Shaping a minibinder against GrpE

A lone aspartate sits in a loop between two helices, at a binding site that is otherwise helical and rich in leucine and isoleucine. The site belongs to the nucleotide exchange factor GrpE from a Paceibacterota bacterium, and the binder is a 68-residue miniprotein. All structures and outcomes here are predictions, and none rests on a binding measurement.

Target sequence: MKKQNVNNSSPELNNCKKEIKNLKKTIALYQEKERRALADYQNLLRQSQQQRAHLIKLANADLLLSILEPLEHLRTASQQLQDQGLEIITNQLWKSLQAIGLEEVEVLNKKFDVNTMEVLDKNAKGEKVIEVLRKAYRLNGEIIQHARVILD

Starting binder: DDDDDDDDSDLIRMIFRELMPIMSIIEDLADDYDDDDGEDADEIGDAAKEIAKILMKALAYIKRILSR

The binder's first helix lies along the target's Leu63 to Leu81, with its Glu18 hydrogen-bonded to target His73. Its second helix meets the target's Ile56 and the stretch from Asp83, the loop aspartate, to Ile100. Each round makes several substitutions in the working design, the best binder so far, so no outcome can be pinned on one alone.

Where p.Ile12Lys/p.Leu19Arg/p.Ala58Gly is made, predicted affinity slips. The binder's Ile12 and Leu19 normally rest on target Leu81 and Leu74, while Ala58 grazes target Ile89. The variant cannot be placed reliably, so its contacts are unknown, but charges probably suit those leucines poorly, and glycine tends to loosen a helix.

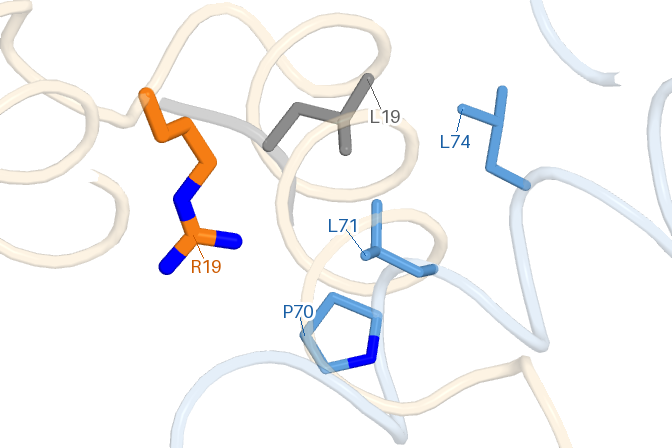
Position 19, p.Leu19Arg, overlaid on the earlier pose near target Pro70, Leu71 and Leu74, with the old side chain gray, the new one orange and target residues blue. Throughout, dashed lines are the polar contacts of just the one model drawn; the discussion ignores those that don't recur across predictions.

The predicted effect of p.Glu18Asp/p.Ala47Ser/p.Ile51Met on affinity is detrimental, and no dependable pose emerges. Aspartate may be too short to keep the bond to target His73, and serine puts a hydroxyl against target Ile100. Binder Ile51 only brushes the target, leaving methionine's part unclear.

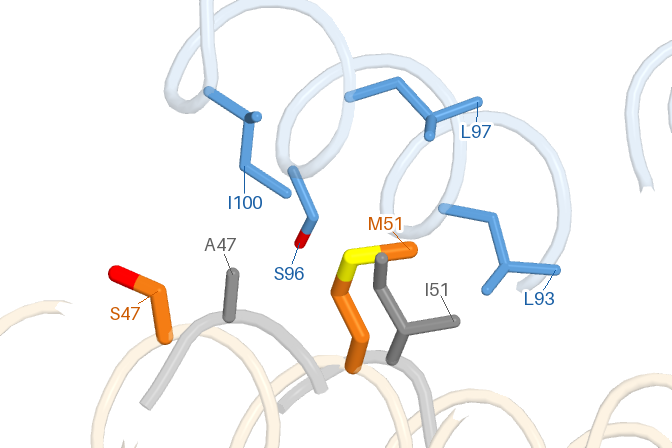
Substitutions p.Ile51Met and p.Ala47Ser beside target Leu93, Ser96, Leu97 and Ile100.

Next, p.Leu11Lys/p.Glu18Lys/p.Ala58Val is expected to weaken affinity for the target. The binding arrangement is again uncertain. One lysine replaces a nonpolar contact with target Ala77, and the other cannot accept a hydrogen bond from target His73, so either could be costly.

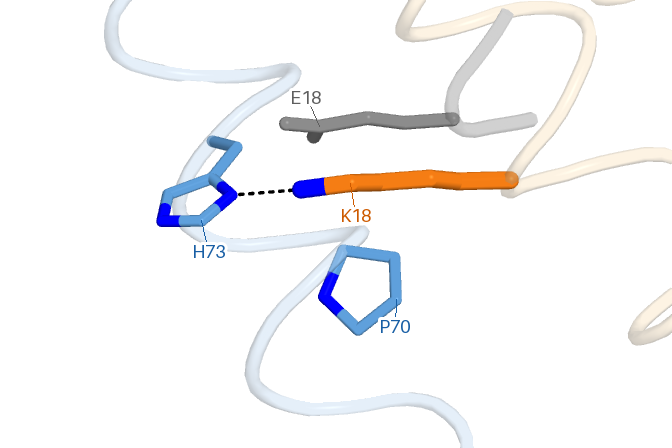
Position 18, p.Glu18Lys, with target Pro70 and His73.

For modelled binding, p.Ile12Val/p.Leu19Met/p.Ile26Val is about neutral, and the working design stays. Binder Val12 still meets target Leu81, and Met19 reaches target Leu71 as well as Leu74. Val26 gives up target Ile67 and only skims Leu63. These nonpolar swaps may trade small gains for small losses.

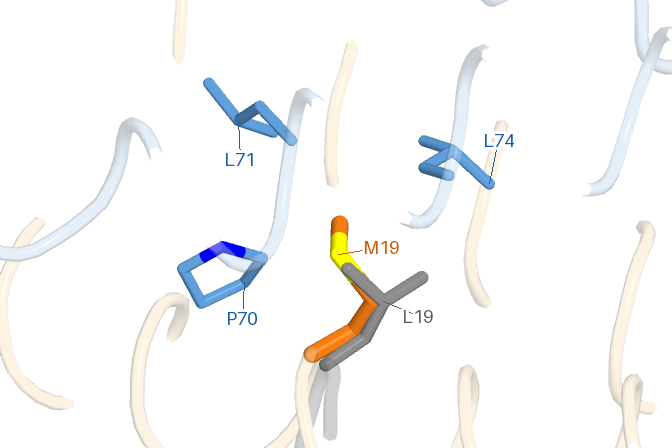
Position 19, p.Leu19Met, with target Pro70, Leu71 and Leu74.

With p.Glu18Asp/p.Ile26Lys/p.Tyr61Glu, computed affinity falls, and the binder has no clear placement. Its Tyr61 ordinarily hydrogen-bonds to target Asp83 and lies against Gly85, Leu86 and Ile89. Glutamate removes the ring and may repel Asp83. The variant also shortens the partner of target His73 and puts a charge where binder Ile26 meets target Ile67.

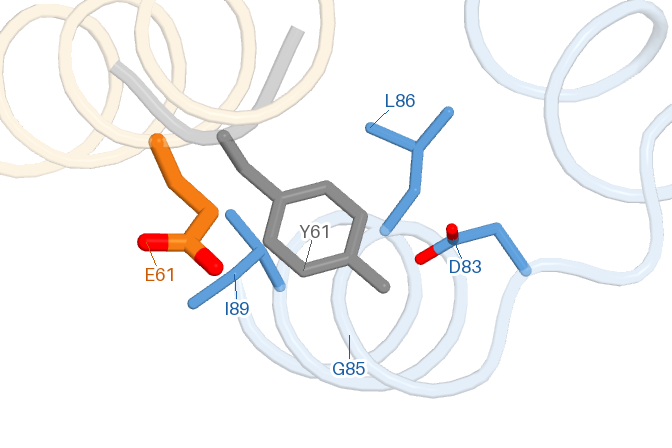
Position 61, p.Tyr61Glu, with target Asp83, Gly85, Leu86 and Ile89.

The expected effect of p.Ile15Tyr/p.Asp40Trp/p.Lys57Leu is unfavorable, with the pose unresolved. Binder Ile15 fits against target His73, Leu74 and Ala77, where tyrosine may be too bulky. Binder Lys57 leans on target Ile89 and Asp40 has no regular partner, but what their replacements do is unknown.

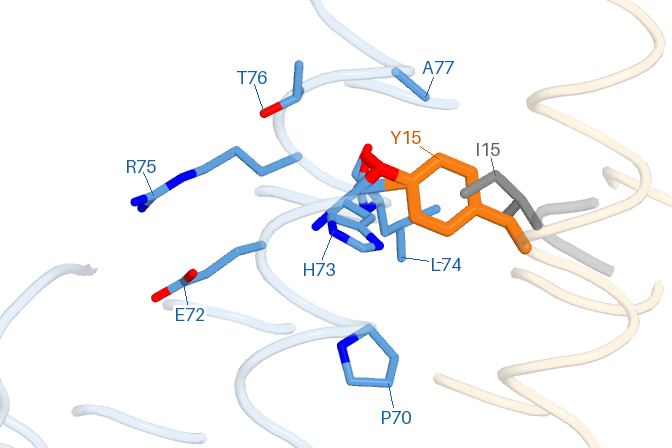
Position 15, p.Ile15Tyr, with the target helix around His73, Leu74 and Ala77.

The combination p.Leu19Tyr/p.Ile44Met/p.Glu50Asn lowers predicted affinity and yields no trustworthy complex. Before the change, binder Ile44 meets target Ile56 and Glu50 just reaches target Ser96. Since flexible methionine is tolerated at binder position 19, a rigid ring there may fit poorly against target Leu74.

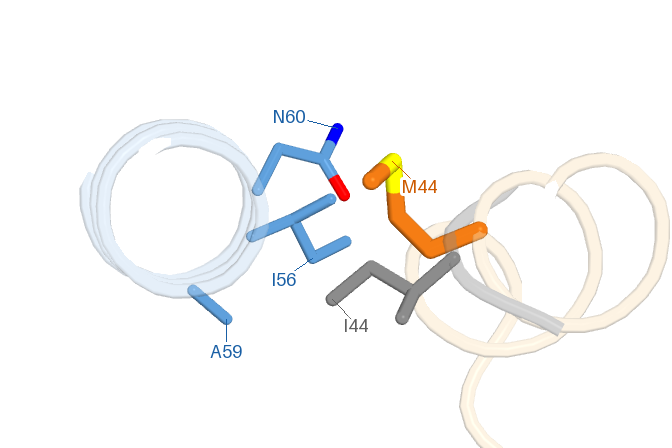
Position 44, p.Ile44Met, overlaid on the earlier pose near target Ile56, Ala59 and Asn60.

For predicted binding, p.Leu29Val/p.Ala47Val/p.Tyr61Trp makes little difference and is not kept. Binder Trp61 retains tyrosine's contacts, including the hydrogen bond to target Asp83, as suits another aromatic donor. Val47 stays on target Ile100, while Val29 nearly loses target Leu63. New contacts elsewhere, with target Ile56, Ala59 and Asp83, bring no net gain.

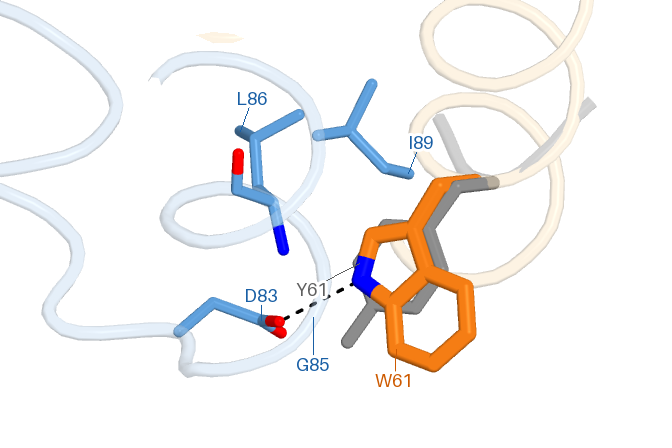
Position 61, p.Tyr61Trp, with target Asp83, Gly85, Leu86 and Ile89.

Where p.Ile15Met/p.Ile44Lys/p.Leu55Ile is made, modelled affinity is roughly preserved, and the starting binder remains the working design. Met15 keeps target Leu74 and Ala77, exchanging His73 for Leu86, and Ile55 holds target Leu93. Lys44 leaves target Ile56 and makes only glancing contacts, suggesting that the original contact contributes little here.

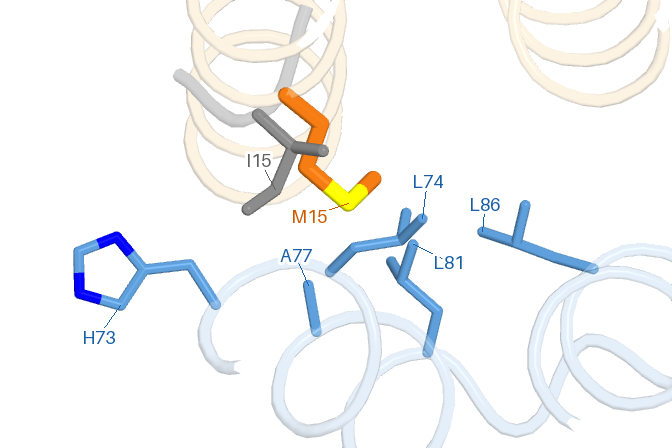
Position 15, p.Ile15Met, with target His73, Leu74, Ala77, Leu81 and Leu86.

The computed effect of p.Asp8Glu/p.Ile22Trp/p.Ile65Asn on affinity is detrimental, and the pose is in doubt. Binder Ile22 nestles against target Ile67 and Pro70, where tryptophan may not have room. The other substitutions affect the end of the interface, by target Leu81 and Asp83.

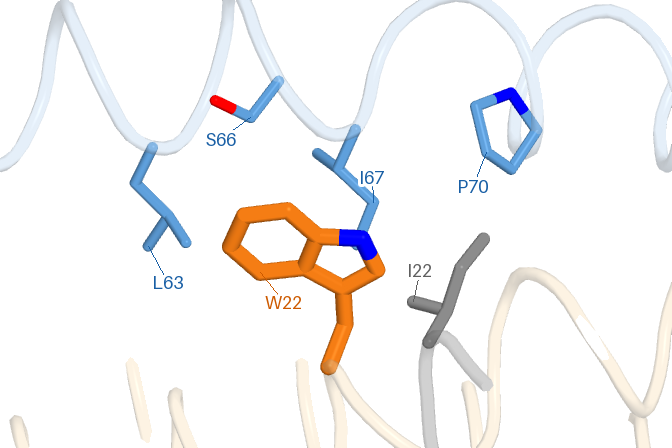
Position 22, p.Ile22Trp, with target Leu63, Ser66, Ile67 and Pro70.

The combination p.Asp40Val/p.Glu50Leu/p.Ile54Val greatly improves predicted affinity and becomes the working design. Binder position 40, previously without a stable partner, now sits on target Leu55 and Ile56. Leu50 covers target Ser96 and Ile100, where glutamate only grazed Ser96, and Val54 keeps target Gln92 and Leu93. Binder Glu39 gains a salt bridge to target Arg52 and contact with Ile56, while Glu43 reaches target Ala59. Replacing acids with nonpolar side chains probably lets the second helix settle onto this greasy surface.

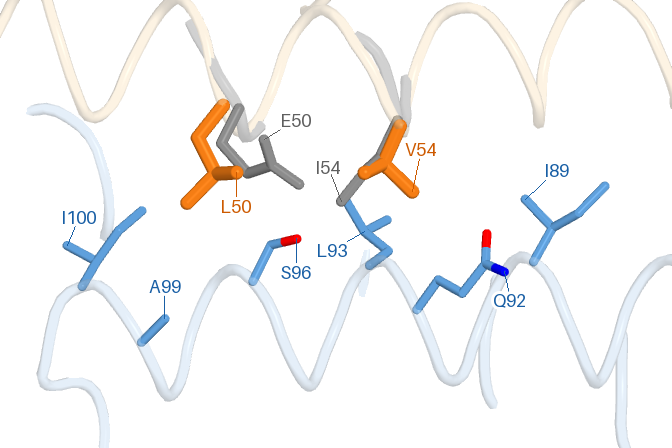
Substitutions p.Ile54Val and p.Glu50Leu with target Gln92, Leu93, Ser96 and Ile100.

For computed binding, p.Glu18His/p.Leu29Val/p.Glu43Thr is very harmful. Binder His18 touches target His73 without the hydrogen bond, and Ile15 loses that histidine. Thr43 keeps target Ala59 but drops Ile56, while Val29 remains on target Leu63. Added packing on target Leu63 and Leu93 does not compensate, which suggests that one or both glutamates matter.

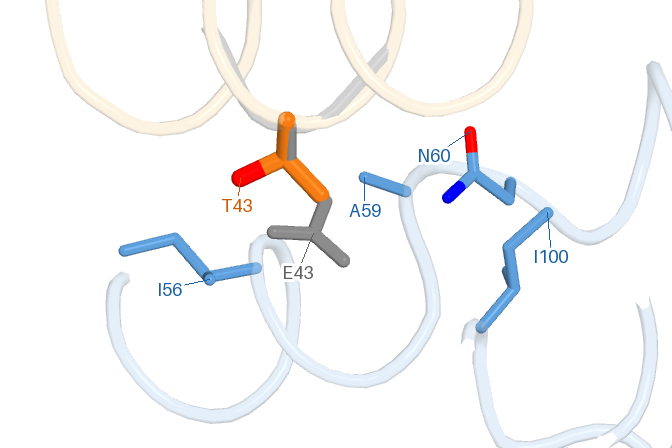
Position 43, p.Glu43Thr, with target Ile56, Ala59, Asn60 and Ile100.

Where p.Leu19Tyr/p.Glu43Gly/p.Tyr61Gln is made, predicted affinity drops steeply and no settled pose is found. Tyrosine may again crowd target Leu74, and glycine removes the side chain lying on target Ile56 and Ala59. Glutamine could donate a hydrogen bond to target Asp83, but has no ring to cover Leu86 and Ile89.

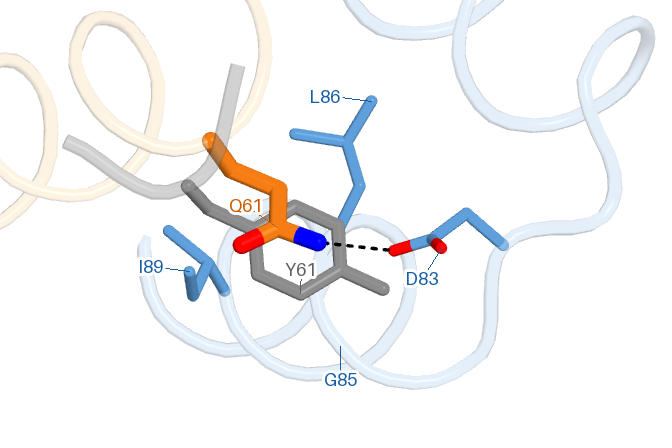
Position 61, p.Tyr61Gln, with target Asp83, Gly85, Leu86 and Ile89.

The predicted effect of p.Asp8Arg/p.Ile51Leu/p.Ala58Met is beneficial, and all three join the working design. Binder Arg8 keeps target Leu81 and forms a salt bridge with Asp83, replacing a like charge with an opposite one. Met58 reaches target Leu74, Leu86, Ile89 and Thr90, apparently filling space that alanine leaves empty and that the shorter glycine and valine might not fill. Leu51 keeps target Leu97 and Ile100 but releases Ile67. Elsewhere, binder Glu18 gains target Pro70, Val40 gains Ala59, Glu43 forms a backbone hydrogen bond with Asn60, and Ile15 loses His73.

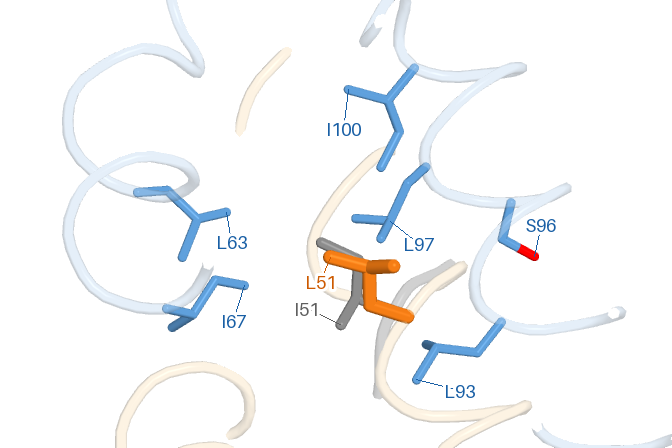
Position 51, p.Ile51Leu, with target Ile67, Leu93, Leu97 and Ile100.

Next, p.Ile25Ala/p.Ile26Thr/p.Lys49Arg is expected to weaken affinity. Binder position 25 barely meets the target before or after, and position 49 has no lasting contact. The more polar Thr26 withdraws from target Leu63. Contacts with target Leu74, Ala59 and Asn60 also disappear, perhaps because the binder shifts.

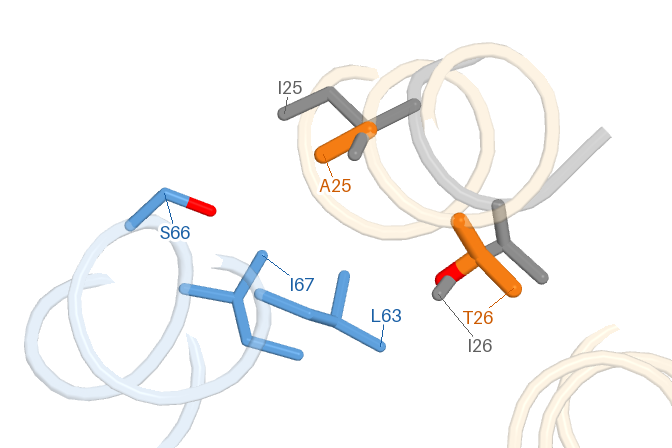
Substitutions p.Ile25Ala and p.Ile26Thr with target Leu63, Ser66 and Ile67.

For modelled binding, p.Ile22Met/p.Ile25Met/p.Ala47Asp is strongly harmful. Yet binder Met22 adds target Leu74, Met25 settles on target Leu63 and Ser66, and Arg8 bonds to the backbone of target Leu81. Asp47 hydrogen-bonds to target Asn60 but places a charge against Ile100. Burying that charge may disturb the second helix, where Val40 loses target Ala59, Glu43 its bond with Asn60, and Leu50 its hold on Ile100. Added contacts need not mean a better design.

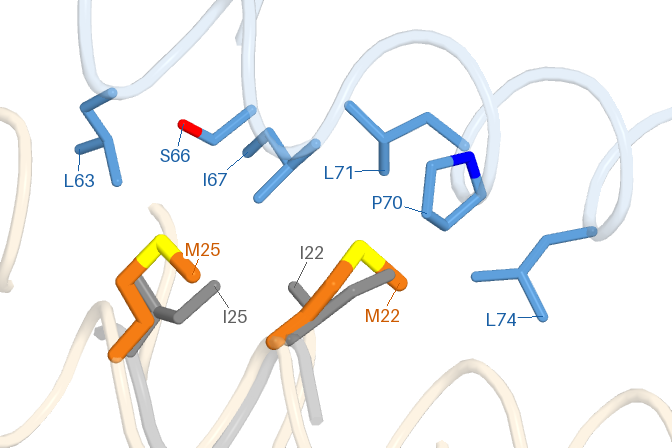
Substitutions p.Ile22Met and p.Ile25Met with target Leu63, Ser66, Ile67, Pro70, Leu71 and Leu74.

With p.Ile22Phe/p.Leu50Arg/p.Tyr61Phe, computed affinity falls sharply and the binder's position is uncertain. Phe22 may crowd target Ile67, Pro70 and Leu71, while Arg50 returns a charge to the patch by target Ile100. Phe61 keeps a ring but lacks the hydroxyl that bonds to target Asp83.

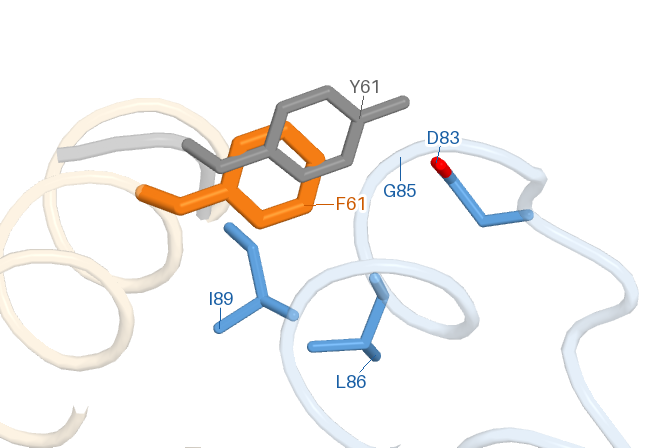
Position 61, p.Tyr61Phe, with target Asp83, Gly85, Leu86 and Ile89.

The expected effect of p.Glu39Ile/p.Lys57Arg/p.Ile65Pro is severely detrimental, with no credible pose. Isoleucine cannot keep the salt bridge to target Arg52, and proline probably disrupts the binder's second helix near target Asp83. Whether arginine can copy binder Lys57, which touches target Ile89 and hydrogen-bonds to Gln92, is unknown.

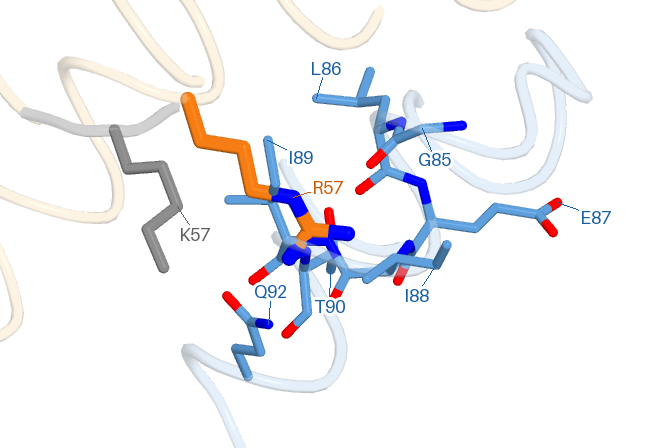
Position 57, p.Lys57Arg, overlaid on the earlier pose near target Leu86, Ile89 and Gln92.

The best design overall carries p.Asp8Arg/p.Asp40Val/p.Glu50Leu/p.Ile51Leu/p.Ile54Val/p.Ala58Met. It is predicted to bind far better than the starting binder, with a confidently modelled interface.

Final binder: DDDDDDDRSDLIRMIFRELMPIMSIIEDLADDYDDDDGEVADEIGDAAKLLAKVLMKMLAYIKRILSR

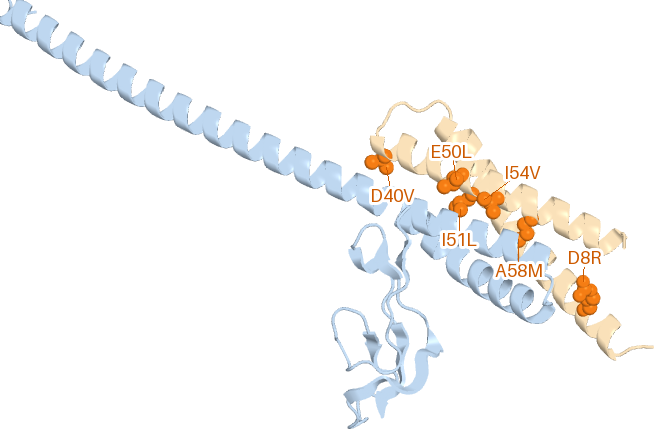
The whole final complex, with the target pale blue, the binder pale orange and side chains that differ from the start as orange spheres.

The predictions favor a continuous aliphatic face on the binder. On the first helix, positions 11, 12, 15, 19, 22 and 26 suit medium nonpolar side chains along the target's Leu63 to Leu81. On the second, they favor valine at 40 for target Leu55 and Ile56, a small nonpolar residue at 47 and leucines at 50 and 51 around target Ile100, valine at 54 on target Leu93, and methionine at 58 between target Leu74 and Ile89.

Around that face, the predictions favor matched polar partners: binder Glu18 for target His73, Glu39 for Arg52, Glu43 beside Asn60, and both Arg8 and an aromatic hydrogen-bond donor at 61 for Asp83. Binder Arg68 also pairs with that aspartate. Although each is tested only alongside other changes, the features to avoid appear to be charges in the middle of the nonpolar face, aromatic rings at binder positions 15, 19 and 22, glycine or proline within the helices, and loss of the partners for target His73 and Asp83.